# Side-chain substitutions in a minibinder against a Streptomyces anti-sigma factor antagonist

The target was an anti-sigma factor antagonist from Streptomyces, possibly a single domain of it. The site lay on its helices and adjoining loops, where nonpolar side chains were bordered by charged ones.

Target sequence: MTSTQGTGRPDRLSVKEHTANGIRVVTLCGEIDHDVTDALRDAVLPAAGQDRPRTAVDLSAVTFMDSSGINVLVSAHQAADDAGGWLRVAGAQGPVLRVIRLVGLDAVIACHPTVEQALGS

Starting minibinder, 67 residues: KKKFKFSELKKEEIKKLTDEEFEDAFQDLLDEYRENGKDLDEDSEEVRDLLDSFREFHKKIFGKNNQ

The two are predicted to dock like this:
Amino acid sequence: MTSTQGTGRPDRLSVKEHTANGIRVVTLCGEIDHDVTDALRDAVLPAAGQDRPRTAVDLSAVTFMDSSGINVLVSAHQAADDAGGWLRVAGAQGPVLRVIRLVGLDAVIACHPTVEQALGS
Amino acid sequence: KKKFKFSELKKEEIKKLTDEEFEDAFQDLLDEYRENGKDLDEDSEEVRDLLDSFREFHKKIFGKNNQ
Repeated sequence: MTSTQGTGRPDRLSVKEHTANGIRVVTLCGEIDHDVTDALRDAVLPAAGQDRPRTAVDLSAVTFMDSSGINVLVSAHQAADDAGGWLRVAGAQGPVLRVIRLVGLDAVIACHPTVEQALGS
Repeated sequence: KKKFKFSELKKEEIKKLTDEEFEDAFQDLLDEYRENGKDLDEDSEEVRDLLDSFREFHKKIFGKNNQ
């Protein structure tokens, strides 16, 4: 059977994740808007009860981001900060970078040109 | 006419955008999204809500520090 199974088919936003030196690297591809808010939240929020979560969100393949995406990132940053960790964004380019700069998101969340820089050292 | 080149603005200049300059920067952003194929109707309530949300976020971050 070649049916569509509800297994994370990446129509609008795809999510990949790996860990580097205790830092969760979340790579996003596609468009971030209201339709994918739950998927974005699941990808970037720290696990409940995790101590000192460290997350780097790679936006380099994201082509659109609206206020819903900004609000999710701010919430995830706050949750990580409350747990003694951090959330940083990286790789934003084109109109997504312009959104970040226009609204001042980079004054709230550390925004780096590359994931490598967001990982530190 | 004078072009508002948002990509050349420094953080200090972004803090000080007037309402008109902010809207111009937002319009440039919409135009870029449309050039990349995103279907955004500038007359829609969704785009107006987007502008208002971005403006409100900007004012929360920068506006309280501007007297």

All structures and effects on binding described here were computed, not measured. Each mutant was made from the running best and compared with it. Substitutions always refer to the binder, and residues of the target are marked as such.

## 1. Phe26Glu + Tyr33Ala

Phe26, in the binder's second helix, grazed target Leu102. Tyr33, in the same helix, lay against target Phe64, Pro95 and Val99 and hydrogen-bonded to the target's Met65 backbone. The mutant ranked far lower and could not be placed reliably. Losing the tyrosine and bringing a charge near a leucine could each have contributed.

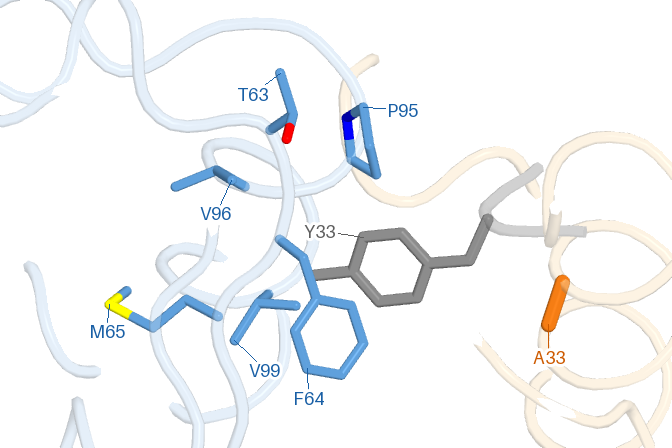
Tyr33Ala, overlaid on the earlier pose, near target Phe64, Met65, Pro95 and Val99, with the old side chain gray, the new one orange and target residues blue. Only one of the repeated predictions is pictured each time, with dashes for its possible hydrogen bonds; the text goes by what most predictions agree on, which may be fewer bonds.

## 2. Leu50Ala + Phe54Trp

In the third helix, Leu50 touched target Asp66 and Ser67, while Phe54 contacted both of these and target Ile70, Val99 and Val103. Predicted binding was much weaker, with no dependable binding geometry. Tryptophan may have been too bulky, or alanine too small.

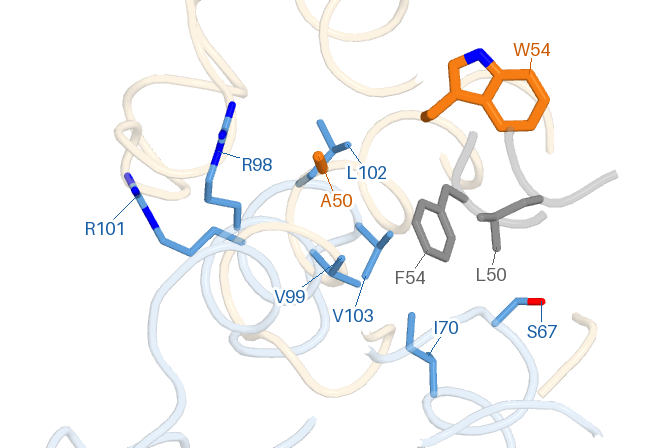
Leu50Ala + Phe54Trp, overlaid on the earlier pose, near target Ser67, Ile70, Val99 and Val103.

## 3. Asp28Gln

Asp28, in the second helix, formed a salt bridge with target Arg98. The mutant came out ahead in the prediction and became the running best. Gln28 kept no lasting target contact, and binder Ile14 and Phe57 lost touch with target Leu102 and Leu105, respectively. The salt bridge was evidently dispensable, but the contacts did not explain the gain.

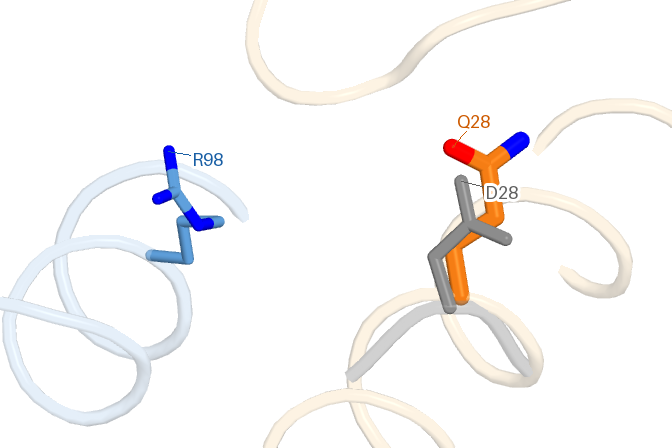
Asp28Gln beside target Arg98.

## 4. Tyr33Ile + Phe54Ile

Tyr33 covered target Phe64, Pro95 and Val99, and Phe54 spanned target Ser67, Val99 and Val103, among others. Computed binding went down sharply, and the mutant's position on the target was uncertain. Isoleucine, though hydrophobic, probably could not match the reach of one or both rings.

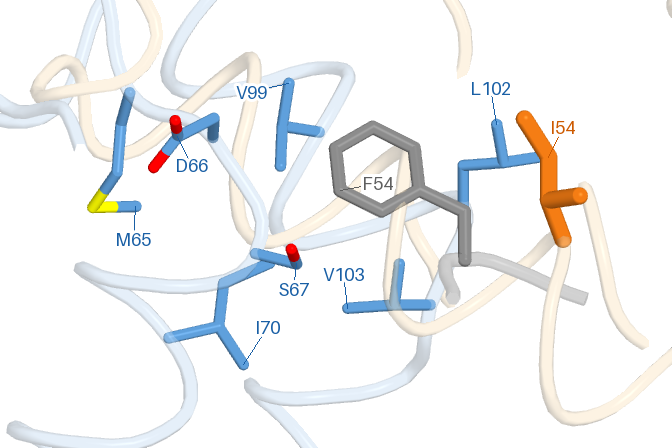
Phe54Ile, overlaid on the earlier pose, near target Ser67, Ile70, Val99 and Val103.

## 5. Lys38Phe + Leu50Met

Lys38, in a loop, formed a salt bridge with target Glu31 and rested on target Phe64; Leu50 touched target Asp66. The mutant ranked higher, and both substitutions were carried forward. Phe38 lay against target Glu31, Thr63 and Phe64, Met50 kept the Asp66 contact, and binder Phe54 lost target Ile70. Nonpolar packing may have outweighed the salt bridge, although neither substitution was tested alone.

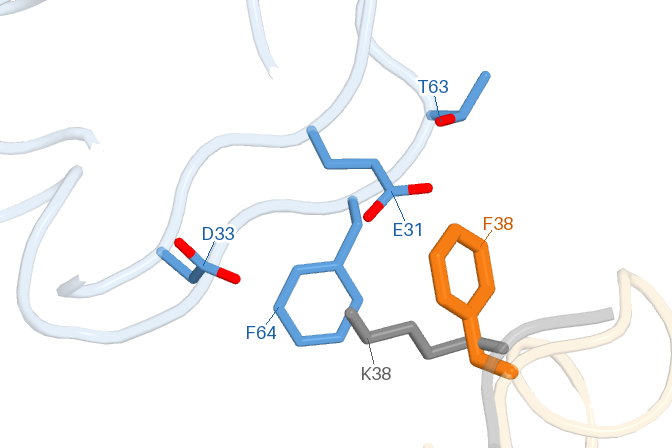
Lys38Phe with target Glu31, Asp33, Thr63 and Phe64.

## 6. Ser7Glu

Ser7, in the N-terminal loop, lay against target Arg98. The ranking was essentially unchanged, so serine was kept. Glu7 touched the same arginine without forming a salt bridge, which may be why its charge added nothing.

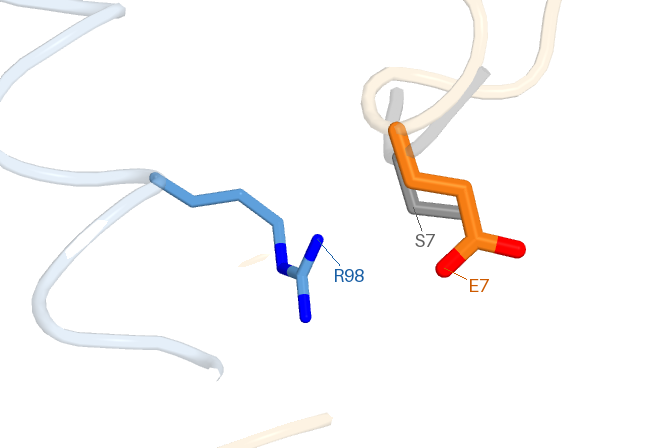
Ser7Glu beside target Arg98.

## 7. Leu17Ile + Phe62Val

Leu17, in the loop after the first helix, brushed target Leu102, and Phe62, in the third helix, rested on target Gly104. This mutant fell far behind in the prediction. Neither new residue held a target contact, and packing shifted elsewhere, with binder Phe6 and Ser7 leaving target Arg98. Glycine exposes backbone that a ring can cover, and valine was perhaps too short, though Ile17 may also have cost something.

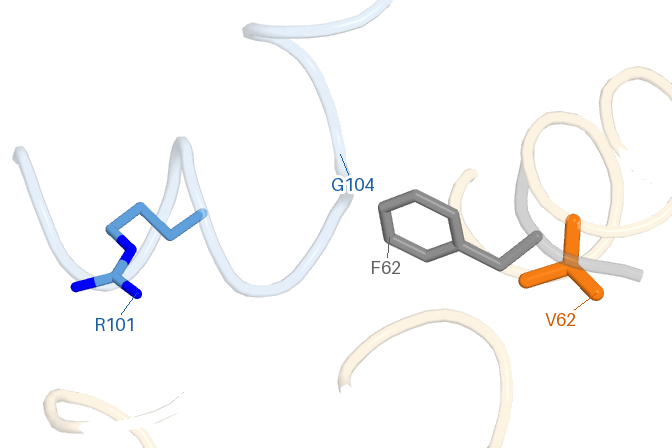
Phe62Val near target Arg101 and Gly104.

## 8. Ile14Leu + Leu17Ile

Ile14, in the first helix, contacted target Arg101 and Leu102, and Leu17 lightly touched the latter. The pair ranked worse. Leu14 only skimmed target Arg101, and Ile17 had no persistent contact. Both substitutions preserved size and hydrophobicity, so altered branching probably loosened the fit around target Leu102.

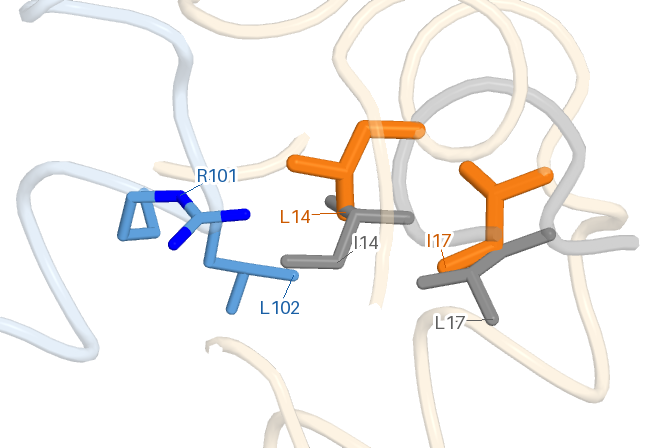
Ile14Leu + Leu17Ile near target Arg101 and Leu102.

## 9. Phe54Leu

In the running best, Phe54 lay across target Asp66, Ser67, Val99 and Val103. With leucine, predicted binding was weaker. Leu54 retained only target Ser67 and Val103, suggesting that the broad ring was needed to span this surface fully.

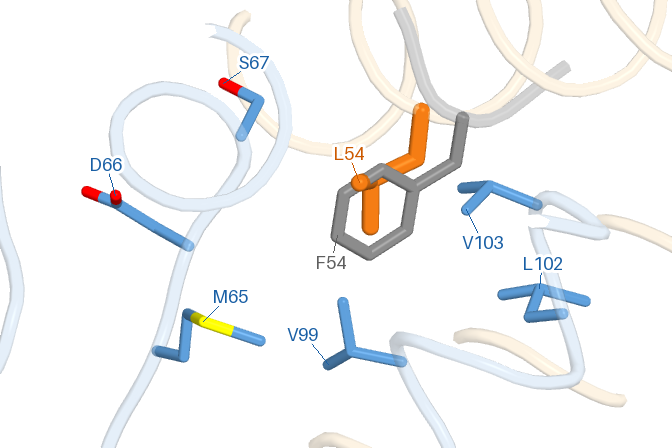
Phe54Leu among target Asp66, Ser67, Val99 and Val103.

## 10. Tyr33Val

Tyr33 combined packing against target Phe64, Pro95 and Val99 with its hydrogen bond to the target's Met65 backbone. The mutant ranked far worse. Val33 reached only target Pro95, while binder Leu29 and Leu40 lost target Pro95 and Phe64, respectively. The tyrosine thus appeared to seat its neighbors as well as itself, consistent with the paired mutants carrying alanine or isoleucine here.

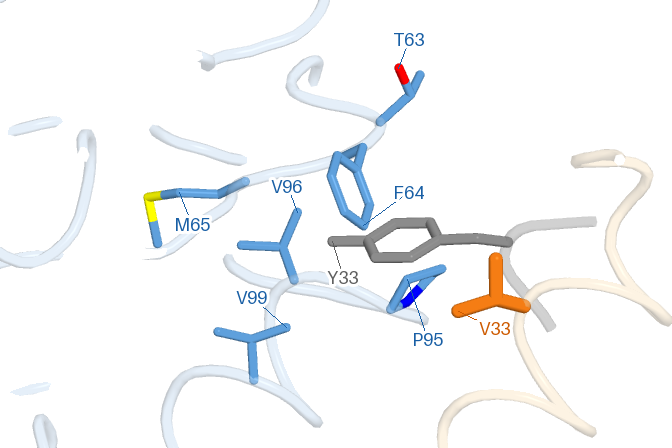
Tyr33Val among target Phe64, Met65, Pro95 and Val99.

## 11. Ile14Val + Phe62Tyr

Ile14 lay against target Arg101 and Leu102, and Phe62 against target Gly104. Computed binding stayed about level, and neither substitution was adopted. Val14 kept only target Leu102, whereas Tyr62 kept target Gly104 and added Ala107. Both changes may have been neutral, or a loss may have offset a gain.

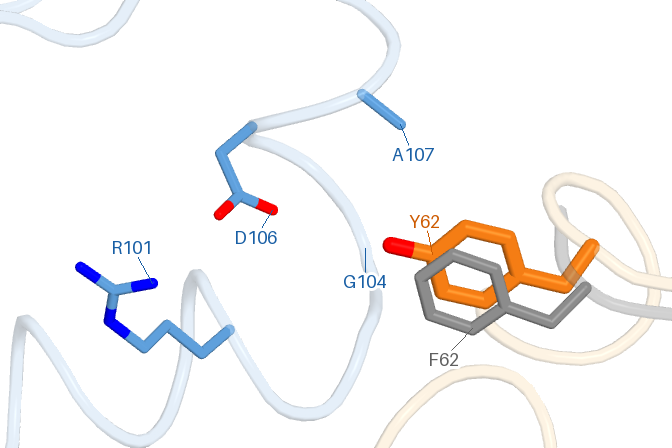
Phe62Tyr near target Gly104 and Ala107.

## 12. Phe26His + Leu29Phe

Phe26 rested on target Leu102, and Leu29, one helical turn away, on target Pro95, Arg98 and Val99. The prediction put this mutant far behind and gave no trustworthy placement. Histidine may have been too polar beside the leucine, or phenylalanine too large for position 29.

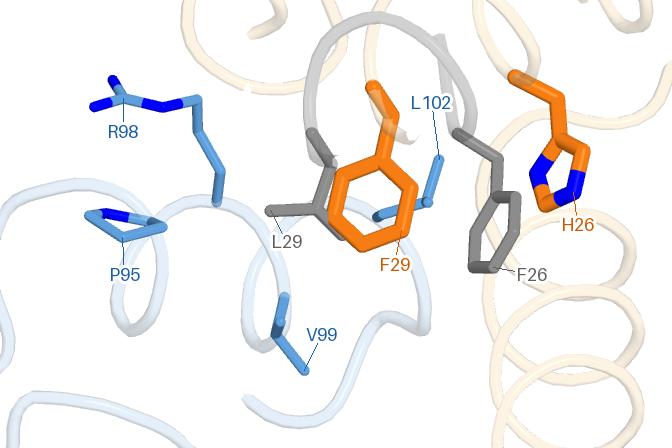
Phe26His + Leu29Phe, overlaid on the earlier pose, near target Pro95, Arg98, Val99 and Leu102.

## 13. Phe54Val

Phe54 bridged target Asp66 and Ser67 on one side and Val99 and Val103 on the other. Computed binding went down. Val54 touched only target Leu102 and Val103, and binder Tyr33 lost target Val99. Like leucine, valine seemed too small to join the two sides fully.

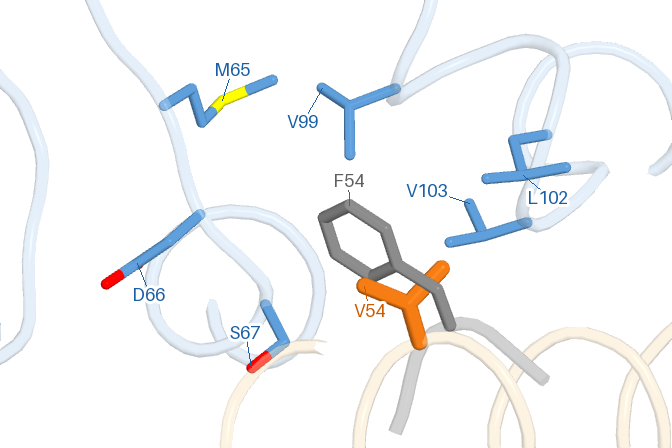
Phe54Val among target Asp66, Ser67, Val99, Leu102 and Val103.

## 14. Asn36Leu + Phe54Tyr

Asn36, in the second helix, made slight contact with target Pro95, and Phe54 covered target Asp66, Ser67, Val99 and Val103. The mutant ranked lower. Yet Leu36 packed against the proline, and Tyr54 kept the ring's contacts while adding hydrogen bonds to the target backbone at Met65 and Ser67. These contacts did not account for the decline; burying the hydroxyl may have cost more than it returned, or Leu36 may have been responsible.

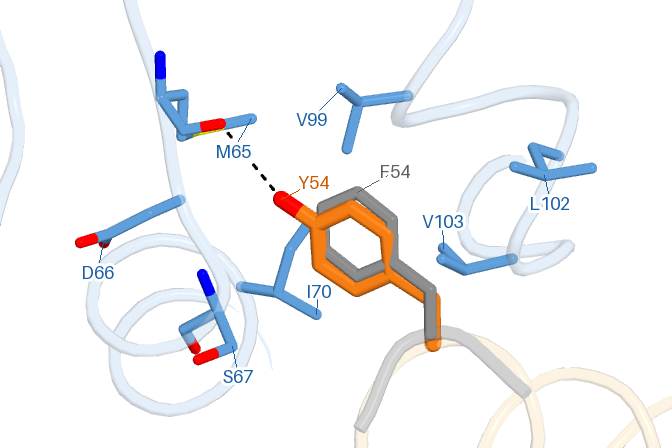
Phe54Tyr among target Met65, Asp66, Ser67, Val99 and Val103.

## 15. Leu17Tyr + Phe26Leu

Both old residues met target Leu102, Leu17 only marginally. Predicted binding was far weaker. Both replacements touched that leucine, but binder Phe6 lost it and, along with Ser7, also lost target Arg98. New hydrogen bonds from binder Gln28 to target Arg98 and from binder His58 to the target's Leu102 backbone did not compensate. Redistributing bulk here may have displaced the binder's N-terminal loop.

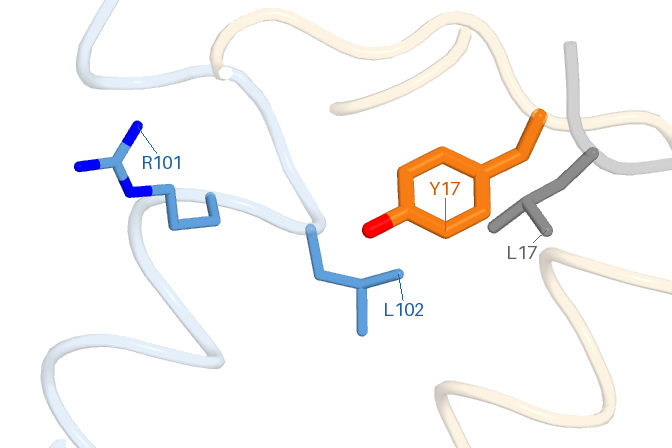
Leu17Tyr near target Arg101 and Leu102.

## 16. Phe38Ile

Phe38 rested on target Glu31, Thr63 and Phe64. The mutant ranked about the same, and phenylalanine was retained. Ile38 gave up only target Thr63, suggesting that a sizable hydrophobic side chain sufficed without being aromatic.

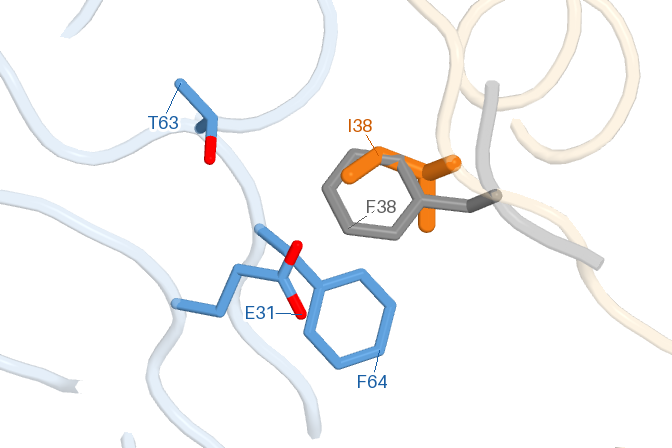
Phe38Ile with target Glu31, Thr63 and Phe64.

## 17. Phe6Leu + Ile61Val

Phe6, in the N-terminal loop, contacted target Arg98 and Leu102; Ile61, in the third helix, contacted target Gly104 and Val108. The pair ranked better and became the running best. Leu6 kept only target Arg98, while Val61 kept both partners. Binder Ala25 now reached target Leu102, and binder Phe57 regained target Leu105. Smaller side chains may have let the helices settle closer, though the two contributions were not separated.

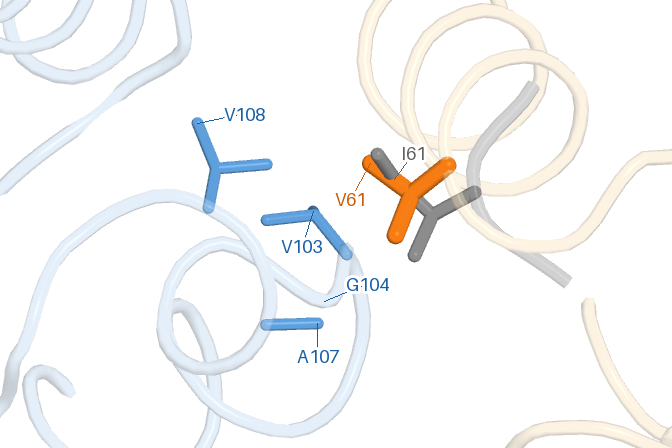
Ile61Val near target Gly104 and Val108.

## 18. Phe54Leu + Val61Ile

Phe54 still covered target Asp66, Ser67, Val99 and Val103, and Val61 touched target Gly104 and Val108. The mutant came out behind in the prediction. Ile61 made the same contacts as valine, but Leu54 lacked target Asp66, and binder Glu32 and Tyr33 lost packing against target Arg98 and Val99, respectively. Since Phe54Leu alone had also ranked lower, it was the likelier cause.

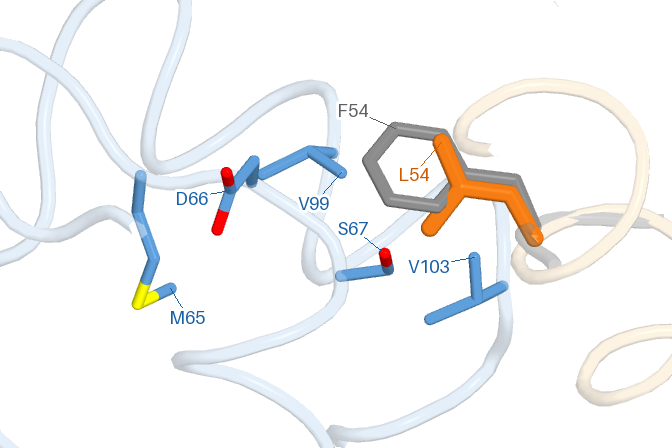
Phe54Leu among target Asp66, Ser67, Val99 and Val103.

## The final design and what the target favored

The best design was mutant 17, which carried Phe6Leu + Asp28Gln + Lys38Phe + Leu50Met + Ile61Val. It ranked far higher than the start and had a confidently predicted interface.

Final sequence: KKKFKLSELKKEEIKKLTDEEFEDAFQQLLDEYRENGFDLDEDSEEVRDMLDSFREFHKKVFGKNNQ

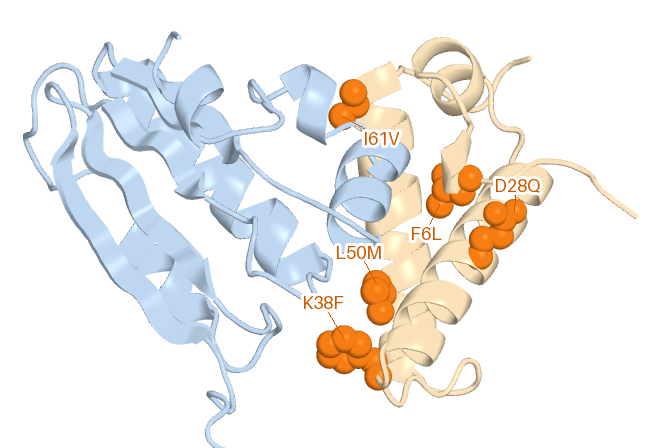
The final complex, with the target pale blue, the binder pale orange and side chains that differ from the start as orange spheres.

The predictions favored two aromatic anchors on the binder: Tyr33, covering target Phe64, Pro95 and Val99 while hydrogen-bonding to the Met65 backbone, and Phe54, spanning target Asp66, Ser67, Val99 and Val103. Smaller aliphatic residues lowered the ranking at both positions. Tyrosine and tryptophan at 54 also ranked lower, though only in paired substitutions.

Around these anchors, the favored surface was largely nonpolar. It had phenylalanine or isoleucine at binder position 38 against target Phe64, and a ring at 62 over target Gly104. Leu6, Met50 and Val61 suited their positions, on evidence from pairs. Binder Phe57 covered target Ile70, Val74, Val103 and Leu105, but was never varied.

The predictions argued against disturbing binder Leu17 and Phe26 near target Leu102, since every pair that changed either ranked lower. They gave no reason to add acidic residues near target Arg98: binder Glu32 retained a salt bridge to it, but glutamate at 7 made no difference, and glutamine was preferred to aspartate at 28.